# Antibody variants against a Serratia ATP-grasp protein

The target is an ATP-grasp domain-containing protein from Serratia, possibly just one domain of it. The site is mostly helices and loops, with a mix of aromatic, methionine and charged side chains.

Target sequence: MNEKLGIPLKVWNGIEFGSYIEIAQEVQSKSDDTKRWIALYALQKMTEEMKNSVHSYDFIKKSKDFMYCVVDFEIPIRIIEFNDGFDVGDAVNLKYFTADTEDELVSIFKKEGINPELFVPPWRCDYPT

The starting binder is an antibody Fv: VH: QVQLVQSGAEVKKPGASVKVSCKASGYNLFFAYIEWVRQAPRQGLEWMGEIDFFDGSTRLNQKFKDRVTMTRDTSTSTVYMELSSLRSEDTAVYYCARSPYRRLIRYWGQGTLVTVSS VL: DIVMTQTPLSLSVTPGQPASISCRSSQSLENDLGYIMTYWYLHKPGQPPQLLIYEADYRDSGVPDRFSGSGSGTDFTLKISRVEAEDVGVYYCMQLVQYPRTFGGGTKVEIK

Folding the sequences together gives this model.
């Protein structure tokens, strides 16, 4: 457990070792016709080339000067079931929050009702990539 | 879900080359790795190599290193596998597959039958 | 190269009966972060391989719960608690701990 963030240590170590730049959890959607994810991006692990790439999401580009970004979004189930592929670009109701410190991250988790113990590597929750 | 669409079946003569395409729809290019796996008739699955879609770097099975080239075109979200100096033993179904973060190979293309016959 | 040895080479199973497939690796499949990088696939003719189990014992999304994986170190097992007609095909274990990626030789499962 990362004691300050409340994130399982094995999951956080993957960020630190560069195995992935984001961690995520699938959470209960407020709508029966969407799925919802919350993700934490460690922006400081991205190069400037990655942050500014034409393939980078808008919320990444707009957050590039911060250390972290937390995103909360939904994807319509019809897109999940019937499209050739989908990613975070297909999201609706997307919100994001930026942080430069772990204290700011904890404040975001508290304010948004995010349980940091539930974060997993992206493939463990079918995170759209 | 991610979907990979491969180019159609090919018939080639020994000594020719084949280039198989694999188009991936709507995925983030960071930590996006494409694996190539083949299966010859009555044989098992054989890994051929991997390409990092973001920077184009490759890891190739030494068995194929001198005959296989993998490339990508980020503008069309497409990777290519080219196998040269074809032999009858290269007759196989060739699959591309996506390996998110190199942690699992989860999403597979439909396969491309390549037949090498004189 | 890591050698993945599967047993048996084939199984003929009465519908509703269990099946067990073994995979032994020539070295440990645990990576530097403590993940067990062992995977199970089902390959049916005319279809791409389907991921069943990842990281030794995690069932992939949409895979029926009659499939389970277990093992550690060099010894891994895939179990099907009740074999159904749609489970026919060739099962492969695979490792992602190092390059080249290697598959087991396959286990053909048939209905008796």
């Amino acid at each position: 457990m990362n004691e300050k963030l409340g994130i399982p240590l094995k999951v956080w170590n993957g960020i630190e070792f560069g195995s992935y730049i984001e961690i995520a959890q699938e959470v209960q959607s407020k709508s029966d016709d969407t799925k919802r994810w919350i993700a934490l991006y460690a922006l400081q692990k991205m190069t400037e080339e990655m942050k500014n790439s034409v393939h980078s999401y808008d919320f990444i580009k707009k957050s590039k000067d911060f250390m972290y970004c937390v995103v909360d979004f939904e994807i319509p189930i019809r897109i999940i079931e019937f499209n050739d592929g989908f990613d975070v670009g297909d999201a609706v109701n997307l919100k994001y929050f930026t942080a430069d410190t772990e204290d700011e991250l904890v404040s975001i988790f508290k304010k948004e009702g995010i349980n940091p113990e539930l974060f997993v590597p992206p493939w463990r929750c079918d995170y759209p990539t | 879900q991610v979907q990979l669409v491969q180019s159609g079946a090919e018939v080639k003569k020994p000594g020719a080359s084949v280039k198989v395409s694999c188009k991936a729809s709507g995925y983030n290019l960071f930590f996006a790795y494409i694996e190539w796996v083949r299966q010859a008739p009555r044989q098992g699955l054989e890994w051929m190599g991997e390409i990092d879609f973001f920077d184009g770097s490759t890891r190739l099975n030494q068995k194929f290193k001198d005959r296989v080239t993998m490339t990508r075109d980020t503008s069309t979200s497409t990777v290519y596998m080219e196998l040269s100096s074809l032999r009858s033993e290269d007759t196989a179904v060739y699959y591309c597959a996506r390996s998110p973060y190199r942690r699992l190979i989860r999403y597979w293309g439909q396969g491309t039958l390549v037949t090498v016959s004189s | 190269d890591i050698v993945m040895t599967q047993t048996p080479l084939s199984l003929s199973v009465t519908p509703g009966q269990p099946a067990s497939i073994s995979c032994r690796s020539s070295q440990s499949l645990e990576n530097d972060l403590g993940y067990i990088m062992t995977y199970w696939y089902l390959h049916k003719p005319g279809q791409p391989p389907q991921l069943l189990i990842y990281e030794a014992d995690y069932r992939d999304s949409g895979v029926p719960d009659r499939f389970s994986g277990s093992g550690s170190g060099t010894d891994f097992t895939l179990k099907i608690s009740r074999v159904e007609a749609e489970d026919v095909g060739v099962y492969y274990c695979m490792q992602l701990v190092q390059y080249p990626r290697t598959f087991g030789g396959g286990t053909k499962v048939e209905i008796k």

Binder residues carry H: for the heavy chain or L: for the light chain, and target residues have no prefix. Numbering is sequential along each chain. Nothing here is measured in a lab: both the structures and the effects of substitutions are computed predictions.

## 1. H:F30Y

H:F30, in CDR-H1, rests against M46, M50, S53 and S56. The predicted effect of H:F30Y on binding is a probable wash, so the starting design stays.

Tyrosine keeps most of the packing and hydrogen bonds to S56 and the M50 backbone. Those bonds may only repay the cost of taking its hydroxyl out of water.

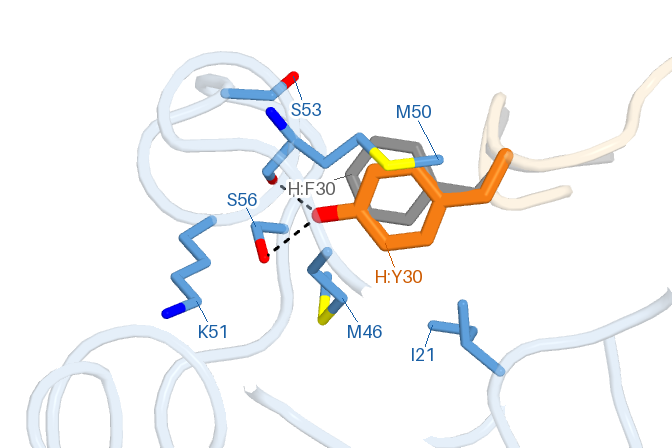
H:F30Y near M46, M50, S53 and S56, with the old side chain gray, the new one orange and target residues blue. In every panel, a dashed line is a polar contact in that particular model; a bond that most other predictions lack is treated as absent in the text.

## 2. L:L33Y/L:E55D

L:L33 in CDR-L1 touches F17, while L:E55 in CDR-L2 hydrogen bonds to W123 and forms a salt bridge with R124. After these substitutions, predicted affinity falls sharply from that of the best design so far.

Tyrosine still meets F17 and adds a bond to S19. Aspartate keeps the salt bridge but loses the W123 bond. Its shorter reach is a plausible cause, though the bulkier tyrosine may contribute.

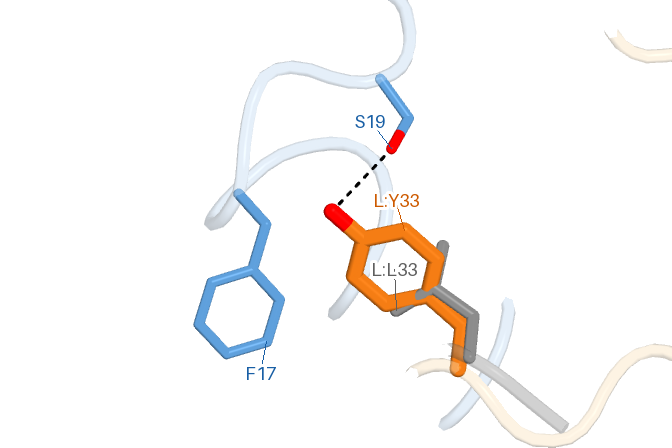
L:L33Y beside F17 and S19.

## 3. H:F30I/L:Y35F

H:F30 lies against the patch around M46 and M50, and L:Y35 in CDR-L1 against K10. In modelled binding, this mutant gains on the best design so far, and both substitutions carry forward.

Isoleucine trades M46 for H55, neighbouring H:F31 picks up M50, and L:F35 stays on K10. A compact, branched side chain may fit the patch better, or the light chain may benefit from shedding a hydroxyl.

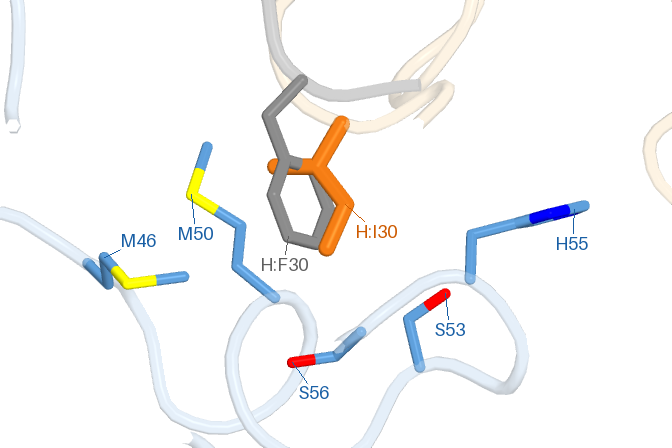
H:F30I among M46, M50, S53, H55 and S56.

## 4. H:F54L/H:R103G/L:F35Y

H:F54 in CDR-H2 covers E49 and M50, H:R103 in CDR-H3 leans on W123, and L:F35 meets K10. The prediction for this trio is a severe impairment, and it is dropped.

The mutant has no reliably modelled position on the target, so contacts cannot explain the result. In general, glycine removes packing and loosens a loop, but any of the substitutions could be responsible.

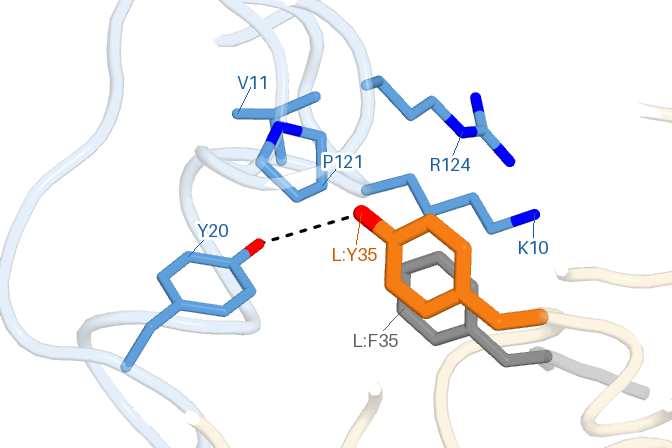
L:F35Y with K10, P121 and R124.

## 5. H:N28L

H:N28 in CDR-H1 sits against Y57, and its backbone hydrogen bonds to that of T129. With leucine here, computed affinity decreases relative to the best design so far.

Leucine loses these contacts and only grazes H55. H:L29 takes up Y57 and T129, while H:I30 leaves H55 and S56. The loop appears to shift into a less favorable arrangement.

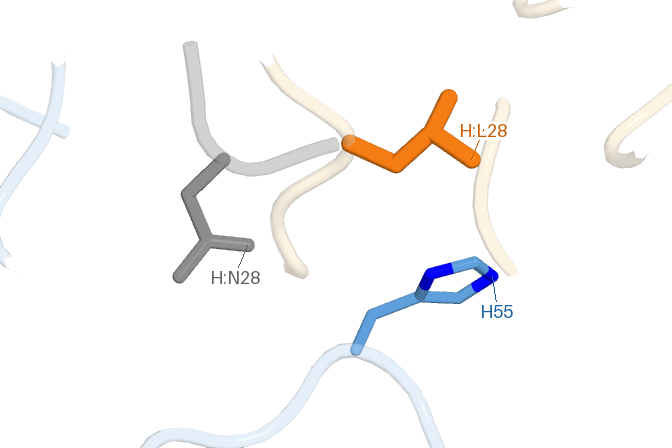
H:N28L near H55, with the old binder laid onto the new pose.

## 6. H:Y101M/L:L33Q

H:Y101 in CDR-H3 nestles among Y20, I21, E22, P122 and W123 and hydrogen bonds to E22. L:L33 touches F17. Predicted binding for this pair shows a large loss against the best design so far.

Methionine retains most of the packing without the E22 bond, and glutamine gives up F17 for a bond to S19. Losing the tyrosine's ring and hydroxyl, the nonpolar cover on F17, or both could account for the drop.

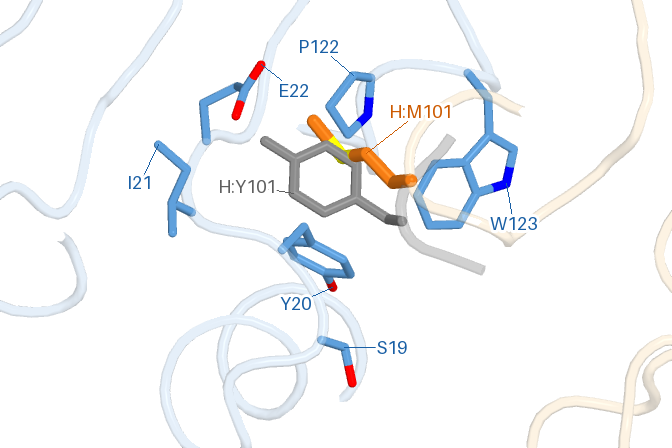
H:Y101M among Y20, I21, E22, P122 and W123.

## 7. H:F31G

H:F31 in CDR-H1 contacts I21, M46 and M50. H:F31G is computed to be a probable improvement, and it joins the best design so far.

Glycine makes no lasting contact, while H:I30 moves onto I21 and away from H55 and S56. The contacts alone do not explain the gain. Removing the ring may relieve crowding or let the backbone settle more comfortably.

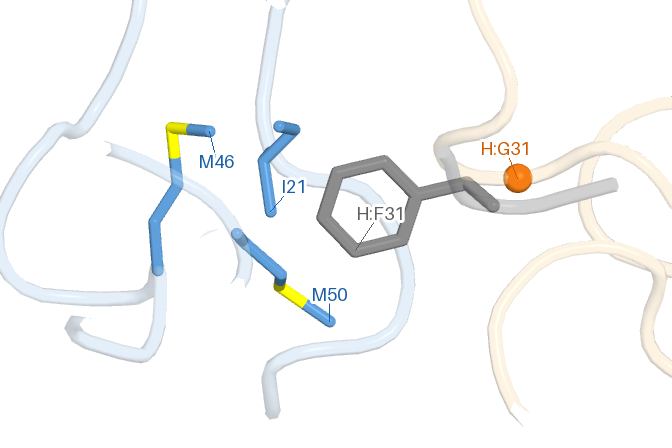
H:F31G beside I21, M46 and M50.

## 8. H:L29I/L:Y54E/L:E55Q

H:L29 in CDR-H1 touches H55. The framework residue L:Y54 lies against W123 and R124, the same pair that L:E55 bonds to. Following these substitutions, expected affinity drops far below that of the best design so far.

Isoleucine keeps H55, but L:E54 hardly reaches the target. L:Q55 hydrogen bonds to W123 and R124 without a salt bridge. Moving the negative charge one position along apparently cannot replace the original pairing of ring and acid.

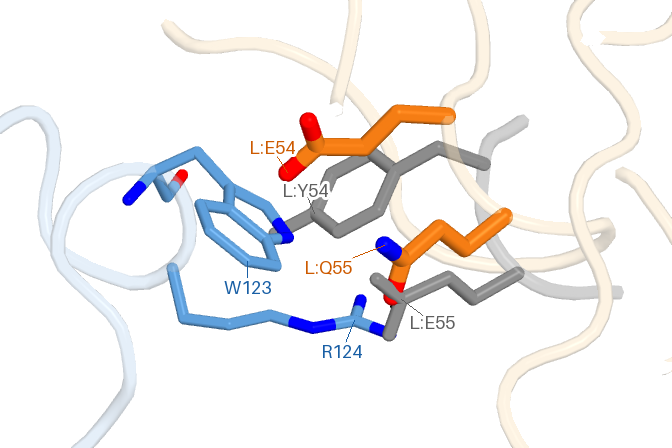
L:Y54E/L:E55Q next to W123 and R124.

## 9. L:E55Y

Here L:E55, with its W123 hydrogen bond and R124 salt bridge, changes alone. The result for modelled binding is a heavy loss relative to the best design so far.

No dependable pose emerges, so the new contacts are unknown. Still, this mutant isolates the position. Together with the aspartate and glutamine mutants, it suggests that both the charge and the length of glutamate matter.

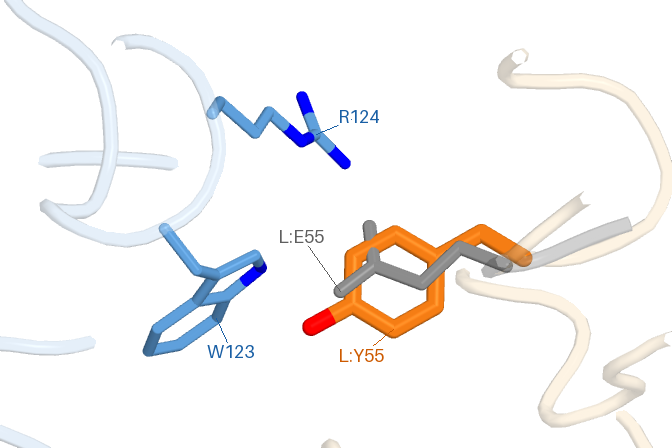
L:E55Y near W123 and R124, with the mutant laid onto the earlier design's pose.

## 10. H:N28W/H:P100I/H:R103F

H:N28 touches Y57. In CDR-H3, H:P100 just brushes W123, while H:R103 rests on it and hydrogen bonds to S19. The prediction is a probable improvement, and all three substitutions carry forward.

Tryptophan spans Y41, M46, Y57 and T129 and makes a backbone bond with T129. Its broad ring may fill a surface that leucine could not. H:I100 settles against W123, and H:F103 covers S19, Y20 and W123. Fuller nonpolar packing likely helps, though no single substitution can take the credit.

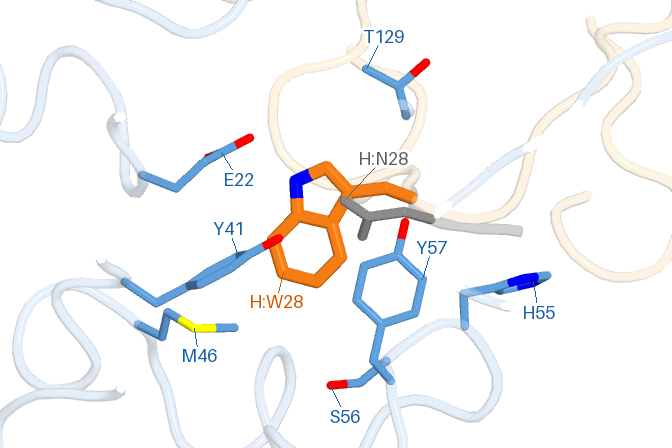
H:N28W among Y41, M46, Y57 and T129.

## 11. H:Y27Q/H:L29M/L:Y58K

H:Y27 in CDR-H1 engages the loop from V54 to Y57, plus D87 and T129. H:L29 touches H55, and L:Y58 in CDR-L2 lies against R124 and hydrogen bonds to it. Predicted affinity holds about level after these substitutions, and the best design so far is unchanged.

Glutamine keeps only D87, methionine stays on H55, and lysine puts a positive charge beside R124. The contacts look poorer than the outcome, perhaps because these positions contribute little.

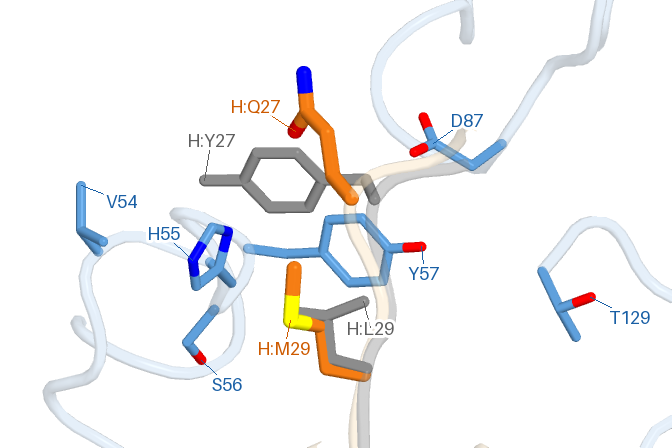
H:Y27Q/H:L29M near H55, Y57, D87 and T129.

## 12. H:F54L/H:Y101L

H:F54 covers E49, M50 and S53. H:Y101 sits among Y20, P122 and W123, bonding to E22 and the I21 backbone. In computed binding, the double leucine mutant loses to the best design so far.

H:L54 reaches only M50, and H:L101 keeps nonpolar contacts but loses the hydrogen bonds. As with methionine at H:101, packing alone seems insufficient, although the smaller footprint at H:54 may share the blame.

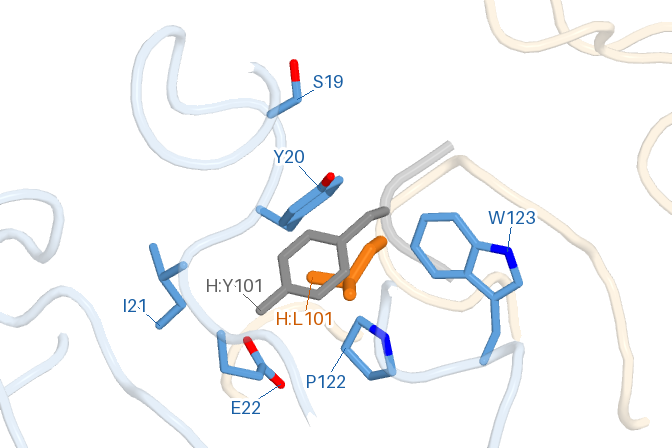
H:Y101L among Y20, I21, E22, P122 and W123.

## 13. H:L104P/H:R106F

Both CDR-H3 residues touch W123, and H:R106 also bonds to its backbone and forms a salt bridge with D126. The modelled effect is a probable impairment, so neither substitution is kept.

Proline still meets W123, but phenylalanine finds no stable partner. Losing arginine's polar contacts is the likeliest reason, though proline could also strain the loop.

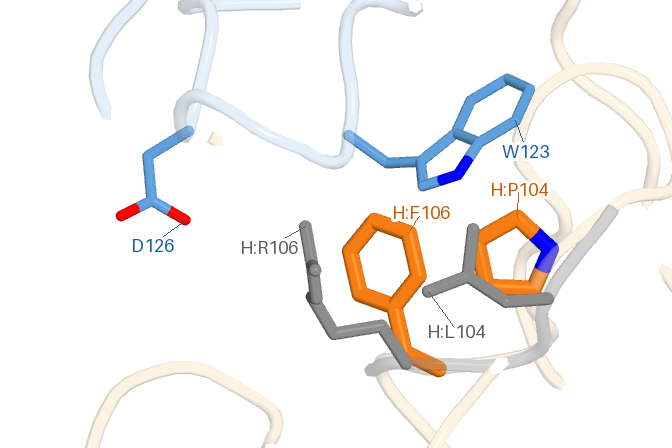
H:L104P/H:R106F beside W123 and D126.

## 14. H:Y27E

H:Y27 lies along H55, S56, Y57 and D87 and hydrogen bonds to the backbone of V54 and S56. With glutamate here, expected affinity is roughly maintained, and the best design so far keeps its tyrosine.

H:E27 bonds through its backbone to H55 and D87, despite carrying the same charge as D87. As the glutamine mutant also suggests, this position may depend little on its side chain.

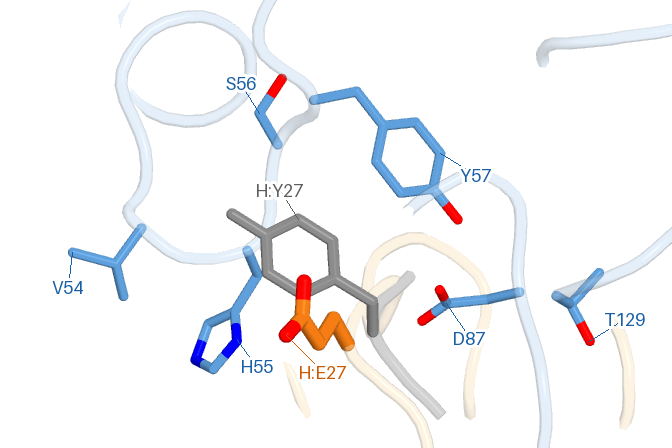
H:Y27E near V54, H55, S56, Y57 and D87.

## 15. H:R98S/H:L104Y/L:G34A

In CDR-H3, H:R98 hydrogen bonds to T129 and H:L104 touches W123. In CDR-L1, the L:G34 backbone bonds to K10. Predicted binding is on a par with the best design so far, which stays in place.

Serine lets go of T129, tyrosine keeps W123, and alanine preserves the K10 bond. The arginine's bond looks dispensable, unless another substitution offsets its loss.

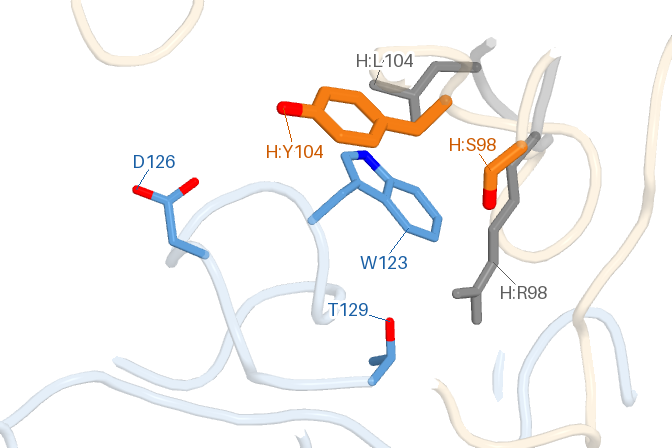
H:R98S/H:L104Y with W123, D126 and T129.

## The best design overall

Mutant 10 is the best of the series, with predicted binding far better than the starting design's and a confidently modelled interface. It carries H:N28W/H:F30I/H:F31G/H:P100I/H:R103F/L:Y35F.

Its sequence: VH: QVQLVQSGAEVKKPGASVKVSCKASGYWLIGAYIEWVRQAPRQGLEWMGEIDFFDGSTRLNQKFKDRVTMTRDTSTSTVYMELSSLRSEDTAVYYCARSIYRFLIRYWGQGTLVTVSS VL: DIVMTQTPLSLSVTPGQPASISCRSSQSLENDLGFIMTYWYLHKPGQPPQLLIYEADYRDSGVPDRFSGSGSGTDFTLKISRVEAEDVGVYYCMQLVQYPRTFGGGTKVEIK

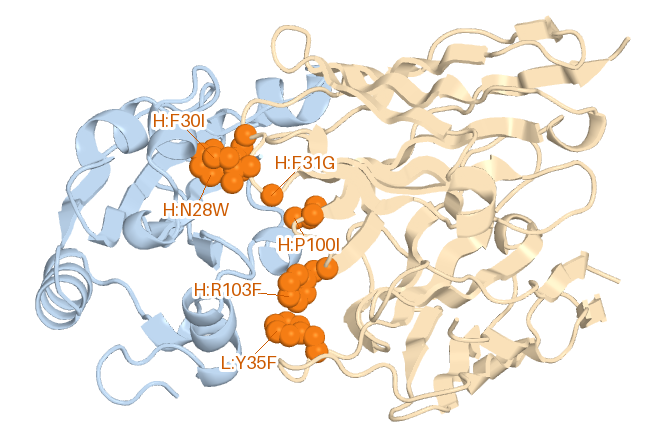
The whole final complex, with the target pale blue, the binder pale orange and side chains that differ from the start as orange spheres.

## What this target wants

The predictions favor surrounding W123 and R124 with nonpolar packing and well-placed polar partners. The clearest preference is glutamate at L:55, which reaches both. Mutants with several substitutions also support tyrosine at L:54, tyrosine at H:101 to bond with E22, arginine at H:106 to pair with D126, and hydrophobic side chains at H:100 and H:103. Nearby, the best design sets L:L33 against F17 and L:F35 against K10.

Around M46, M50 and Y57, the favored combination is a broad aromatic at H:28, isoleucine at H:30, glycine at H:31 and phenylalanine at H:54. H:27 is tolerant despite its many contacts, and H:29, H:98 and L:58 may be too.

The predictions argue against shortening or neutralizing L:E55, placing leucine at H:28, and, less directly, swapping H:Y101 or H:R106 for purely nonpolar residues or putting glycine at H:103. Extra contacts alone are a poor guide: new hydrogen bonds at H:30 bring no predicted gain, while removing the ring at H:31 does.